# Fitting a nanobody to an endospore appendage

A phenylalanine sits in a surface loop of this target, with a glutamate beside it and an aspartate and a lysine on nearby strands. The target is an S-Ena type endospore appendage protein from Bacillaceae, or possibly one domain of it, and the binder is a nanobody. All structures and binding effects here are computed predictions, not experimental findings.

Target sequence: MNIRKQNHSIPPIHCHDVPHKVTACKKRLVGNEICGNIKQDCNGEFVTYWKAIGITPLPSGSVTVMNKSNCVMTVGANLDCYGCSCDGSCTNVKLFTLTEKDQSKSITLGSIACLMISCDGEVNQKASGRFCIELHYEKDCLPGEAD

Starting nanobody: QVQLVESGGGLVQAGGSLRLSCAVSGRIDILYVMGWFRQAPGKEREFVAGISWAGITSYVADSAKGRFTISRDNAKNSVYLQMDSLKPEDTALYYCAAQLVRGGGLKLKAEDVDYWGQGTQVTVSS

A model of the two together, with the target as the first chain:
């Protein structure tokens, strides 16, 4: 009994049923870089600037944050749950703090699900800065894409 | 398992001061905002103060502004409420609270609190 089920939408890729010589389906490492501006109130609330959705396993990568304001930036990440979920089974951690204007810091992580930043300062103070994330993740083969 | 344990309550004369402590045991991640509520007999729980994870930004309810100060020490995993110039209307059971916040601010809502302490009684006499 050979059960091969195809979705009528975009089908999932599964390579185990194909002879090795016909379709050697190897996952590829894909890299990309995501940069953006940080702009938020210095009110102690975390703002999410990036999150992984539908990437399994979670990407690895490096995060760089630059503080261009006098607010204190706390940079956090979720390392194991998609979409910055914060139930009791998921962990959001502090990566580092940037306490001075024009200070930047970087960290390389084996897995990352989201990037979030809180800023603390005086009432009505605004934070500014930049972030960059260099990501590496696996990409599945598409049907017929063996090369 | 997260547990919140308050201490520092007691009886104090009007105009006096007390410092409440909330010790956190277990694992609370950086997305939790911590704060204090109070409940006088026959009334609903009232928000008193909230504080950011970094411990720098705080919000104090109008009824306590200028008299109460919230602080946080992440190394000791503790949150504090310094209460000065106490009035008889401050008499209540004071609760430590932790709430998961995704863009909600430092003013906690009782219906959104994920973890409560057992409370510590503060009684202010005339």
């Amino acid at each position: 009994m050979n059960i091969r089920k195809q979705n009528h939408s975009i089908p999932p890729i599964h390579c185990h049923d194909v002879p090795h010589k016909v379709t050697a389906c190897k996952k590829r490492l894909v890299g990309n870089e995501i940069c953006g501006n940080i702009k938020q109130d210095c009110n102690g609330e975390f703002v999410t600037y990036w999150k992984a959705i539908g990437i399994t396993p979670l990407p690895s990568g490096s995060v760089t944050v630059m503080n261009k304001s006098n607010c204190v930036m706390t940079v956090g990440a979720n390392l194991d749950c998609y979409g910055c979920s914060c139930d009791g089974s998921c962990t959001n951690v502090k990566l580092f703090t940037l306490t001075e204007k024009d200070q930047s810091k970087s960290i390389t992580l084996g897995s990352i699900a989201c990037l979030m930043i809180s800023c603390d300062g005086e009432v009505n103070q605004k934070a500014s800065g930049r972030f960059c994330i260099e990501l590496h993740y696996e990409k599945d083969c598409l049907p017929g894409e063996a090369d | 398992q997260v547990q919140l344990v308050e201490s520092g309550g007691g009886l104090v004369q009007a105009g006096g001061s007390l410092r409440l402590s909330c010790a956190v045991s277990g694992r609370i991640d950086i997305l939790y905002v911590m704060g204090w509520f109070r409940q006088a007999p026959g009334k609903e729980r009232e928000f008193v103060a909230g504080i950011s994870w970094a411990g720098i930004t705080s919000y104090v309810a109008d009824s306590a502004k200028g008299r109460f100060t919230i602080s946080r020490d992440n190394a000791k995993n503790s949150v504090y409420l310094q209460m000065d110039s106490l009035k008889p209307e401050d008499t209540a059971l004071y609760y430590c609270a932790a709430q998961l916040v995704r863009g909600g601010g430092l003013k906690l809502k009782a219906e959104d609190v994920d973890y409560w302490g057992q409370g510590t009684q503060v009684t202010v006499s005339s």

Numbering runs sequentially along each chain, without an antibody scheme. Each variant is built on the working design, the best one so far, and compared with it.

## The binding loops around target D120 and F46

How does A to N at position 54, in CDR2, alter the predicted interaction?

Result: It is greatly diminished. Binder A54 only grazes target T74 and D120, and with asparagine there is no reliable pose. The spot may have room only for a small side chain.

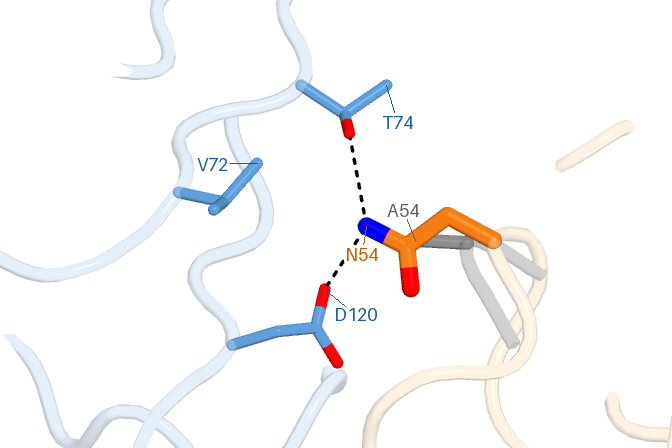
A to N at position 54 near target V72, T74 and D120, with the old side chain gray, the new one orange and target residues blue. These views use one predicted model apiece and draw its polar contacts as dashes; a bond that most other predictions lack is treated as absent in the text.

With I to E at position 30, L to F at position 31 and L to V at position 100, is the variant predicted to bind more tightly?

Result: No, predicted binding is essentially unchanged. Binder I30 and L31 had rested against target F46, N92 and their neighbors, and binder L100 against target C86. None of the replacements keeps a steady contact. The pose shifts, and the binder's CDR3 reaches target F46 and C86 through V101, R102 and G104, perhaps making up the loss.

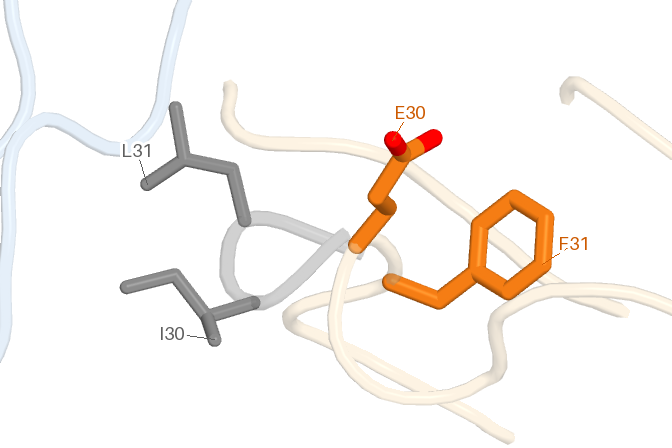
L to F at position 31 and I to E at position 30, with the old binder overlaid on the new pose and no target residue close enough to draw.

Does combining A to V at position 54, G to T at position 103 and G to K at position 104 make modelled binding less or more avid?

Result: Far less avid, by prediction. Binder A54 had lightly touched target T74 and D120, and both glycines target E45. Now no trustworthy pose emerges. Crowding at 54 would fit the asparagine variant, but the lost glycines could also be responsible.

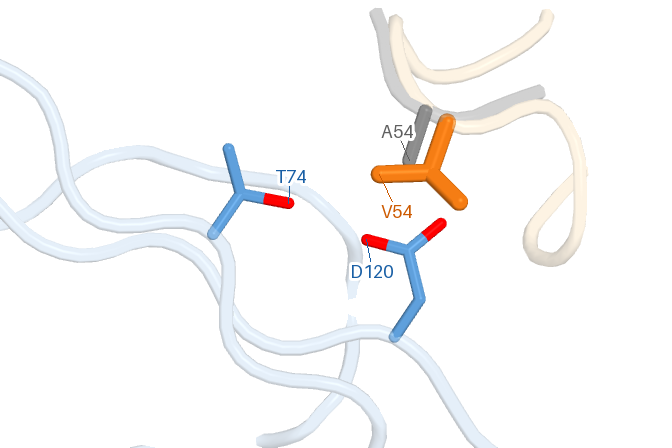
A to V at position 54, with target T74 and D120.

Would L to M at position 31, in CDR1, be expected to raise or lower binding?

Result: Neither; predicted binding stays about the same. Methionine keeps the leucine's contacts with target F46, N92 and M116 but loses C86, while binder T57 gains a hydrogen bond to the backbone of target G121. One flexible hydrophobic side chain apparently stands in for another.

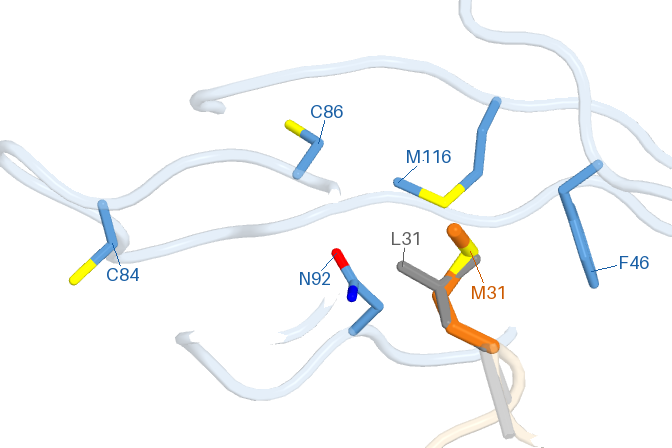
L to M at position 31, among target F46, C84, C86, N92 and M116.

How do I to F at position 56, R to F at position 102 and G to D at position 105 affect the interaction?

Result: The modelled interaction is much weaker, with no dependable pose. Binder I56 had lain against target V72 and D120, R102 had no steady partner, and the G105 backbone was hydrogen-bonded to target E45. A bulky ring at 56 or an acid near that glutamate could hurt, but their effects cannot be separated.

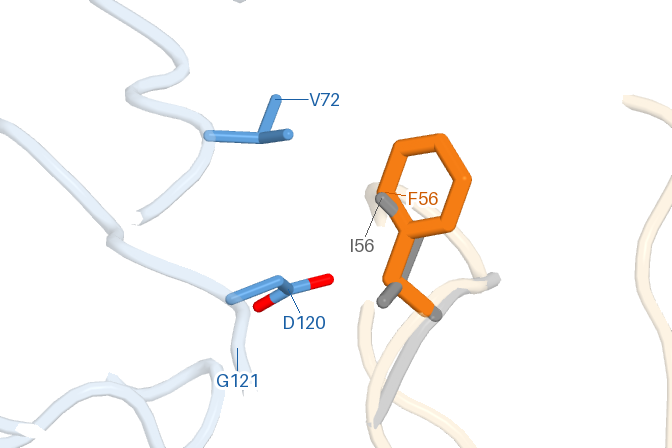
I to F at position 56, with target V72, D120 and G121.

Is computed binding tighter with S to P at position 52, R to M at position 102 and G to D at position 103?

Result: No, it is predicted to be weaker, and the pose is uncertain. Binder S52 had touched target G44 and hydrogen-bonded to D120, a bond proline cannot donate. Binder R102 and G103 had little contact, though either substitution may contribute.

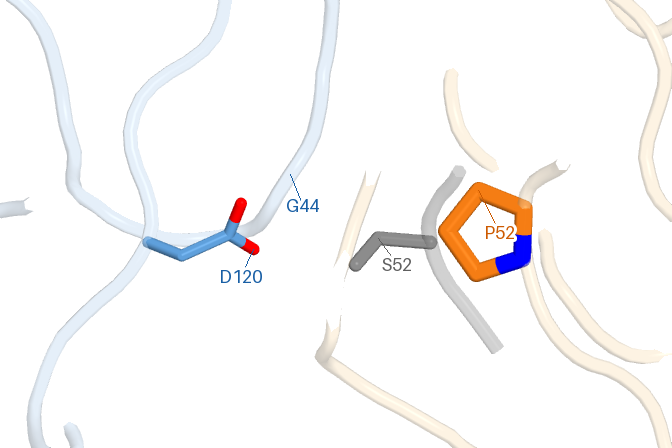
S to P at position 52, with target G44 and D120.

## CDR1 and the target's 91–94 stretch

With I to N at position 30, is the variant predicted to bind less or more avidly?

Result: Far more avidly, in the prediction, and this becomes the working design. Binder I30 had pressed against target F46, N92, V93 and K94, whereas asparagine merely brushes T91 and N92. As the pose shifts, binder L31 gives up target M116, takes over V93 and K94, and forms a backbone-to-backbone hydrogen bond with N92. Binder D29 loses its hold on N92. The gain probably comes from this reseating of the loop more than from asparagine's own contacts.

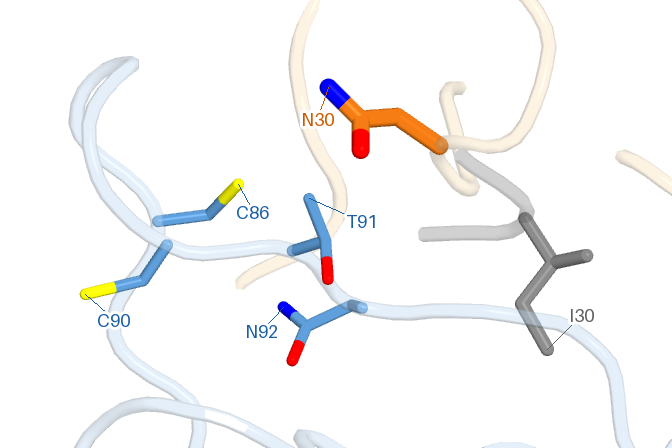
I to N at position 30 near target C86, C90, T91 and N92, with the old binder overlaid on the new pose.

Would L to D at position 31 be expected to raise or lower binding?

Result: Predicted binding falls sharply, and no reliable pose remains. In the working design, binder L31 lies against target F46, N92, V93 and K94. Burying a charge on this partly hydrophobic surface is probably costly, even with a lysine nearby.

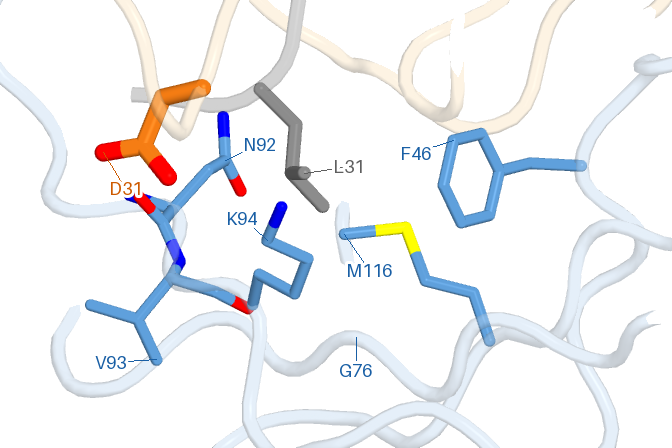
L to D at position 31, among target F46, G76, N92, V93, K94 and M116.

How does D to R at position 29 alter the interaction?

Result: The predicted interaction is about the same. Binder D29 skims target V93, and arginine skims N92 and V93. So marginal a side chain seems free to reverse its charge.

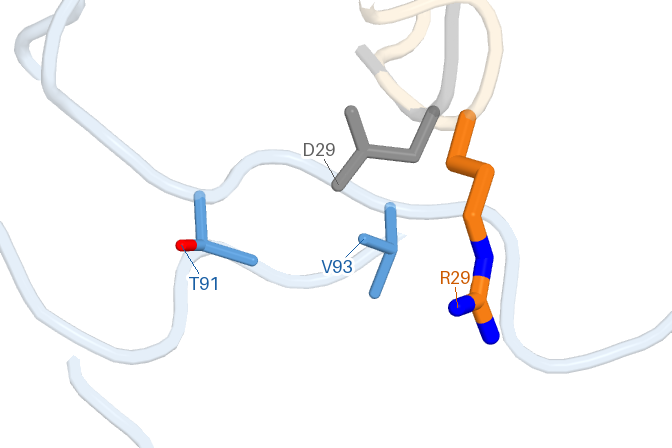
D to R at position 29, with target T91 and V93.

## The CDR3 glycines and the edge of CDR1

With G to H at position 105, is the variant expected to bind more tightly?

Result: No, modelled binding is weaker. Binder G105 has only slight contact with target E45 in this pose, while histidine leans on it and forms a hydrogen bond. The added contacts do not explain the decline; the loop may need glycine's backbone freedom.

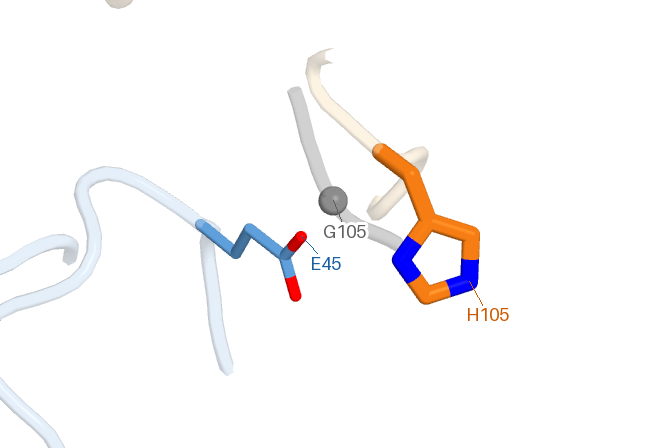
G to H at position 105, with target E45.

Does D to P at position 29 make modelled binding less or more avid?

Result: About equally avid, by prediction. Proline grazes target V93 just as aspartate does, again suggesting that this side chain matters little.

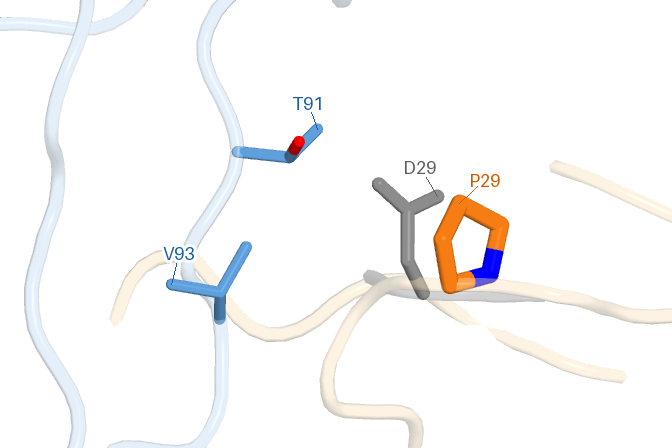
D to P at position 29, with target T91 and V93.

Would G to R at position 103 be expected to raise or lower binding?

Result: It is predicted to lower it. Both residues make only glancing contact with target F46, so the contacts offer no explanation. The earlier variants replacing this glycine also fared worse, which fits a preference in loop shape, although they carried other substitutions.

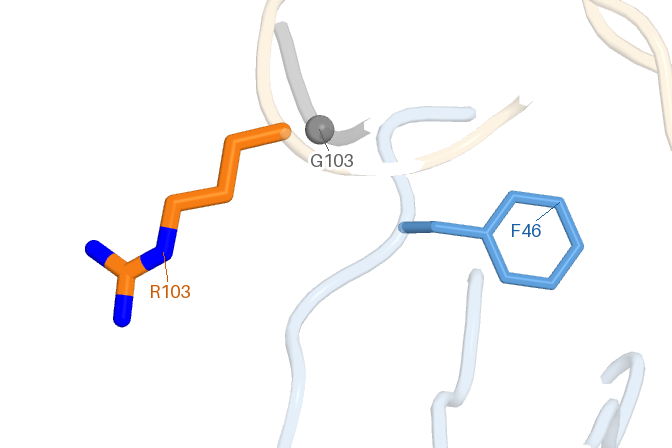
G to R at position 103, with target F46.

## Around target K94, T91 and G44

How do N to I at position 30, W to E at position 53 and L to F at position 106 alter the interaction?

Result: The predicted interaction is enhanced, and all three substitutions enter the working design. Binder W53 had rested on target T74; glutamate instead lies against F46 and forms a salt bridge with K94. Binder F106 settles onto target G44, which leucine only brushed, along with N43. The restored I30 sits against target T91, away from its original partners. Binder I56 and G104 also gain backbone hydrogen bonds, to target D120 and F46 respectively. The charge pair is a plausible contributor, but no substitution can take sole credit.

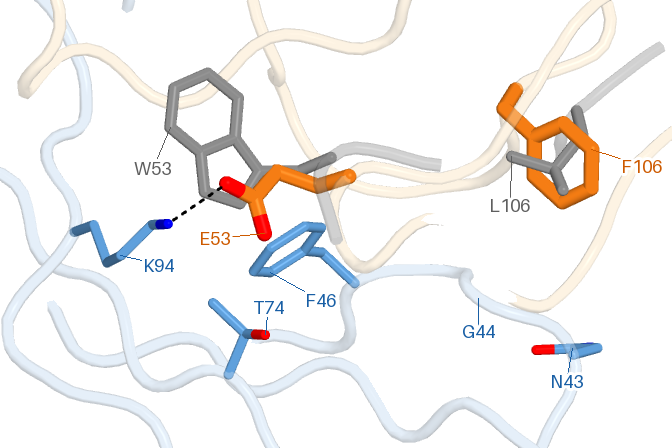
W to E at position 53 and L to F at position 106, with target N43, G44, F46, T74 and K94.

Is computed binding tighter with R to L at position 27, in CDR1?

Result: Yes, it is predicted to be tighter, and the substitution is kept. Binder R27 had grazed target T91 and V93, and leucine has no steady contact. Elsewhere, binder E53 gains a hydrogen bond to target T74, while binder L100 leaves T91. The benefit appears indirect, and its cause is unclear.

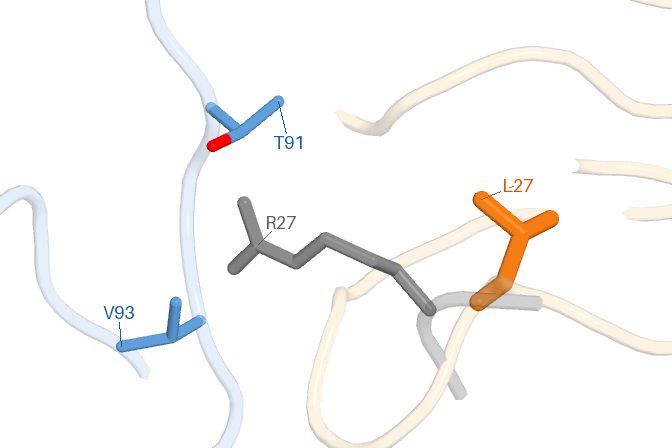
R to L at position 27, with target T91 and V93.

With S to I at position 52, is the variant predicted to bind less or more avidly?

Result: Less avidly, in the model, so serine stays. Isoleucine touches target G44 and D120 but cannot make serine's hydrogen bond to the aspartate. Binder E53 also loses its contacts with target F46 and T74, though binder A54 gains V72. Together with the proline variant, this suggests a need for a small hydrogen-bond donor.

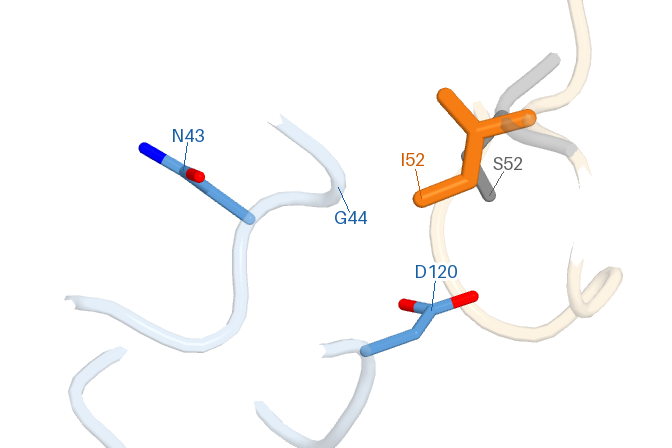
S to I at position 52, with target N43, G44 and D120.

## What this target wants

The best design carries R to L at position 27, W to E at position 53 and L to F at position 106, with position 30 back at isoleucine. It is predicted to bind far better than the starting nanobody, with a confidently modelled interface.

Final nanobody: QVQLVESGGGLVQAGGSLRLSCAVSGLIDILYVMGWFRQAPGKEREFVAGISEAGITSYVADSAKGRFTISRDNAKNSVYLQMDSLKPEDTALYYCAAQLVRGGGFKLKAEDVDYWGQGTQVTVSS

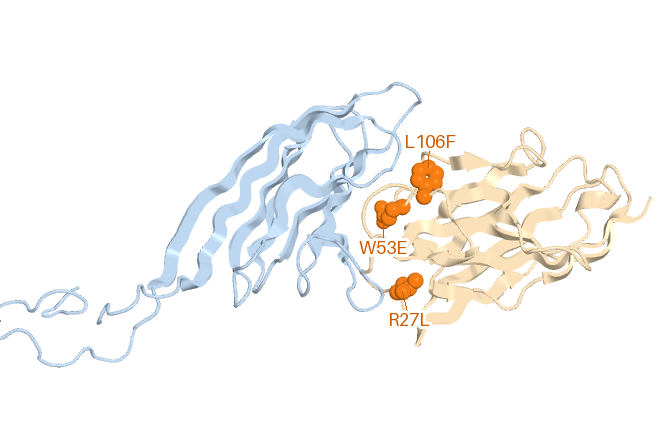
The whole final complex, with the target pale blue, the binder pale orange and the side chains that differ from the start as orange spheres.

The predictions favor a hydrophobic side chain at binder position 31, against target F46 and V93, with its backbone bonded to N92. In CDR2 they favor serine at 52 and a small residue at 54. Binder I56 and T57, never tested alone, complete the grip on target D120. Binder E53, pairing with target K94 and T74, and F106, lying on target G44, are favored as part of a combined change. CDR3 also holds target F46 through V101 and G104, and C86 through R102. Leucine is preferred to arginine at binder position 27, while 29 is tolerant.

The predictions disfavor an acid at binder position 31, larger residues at 52 or 54, and replacing the glycines at 103 and 105, even when the new side chain adds a contact.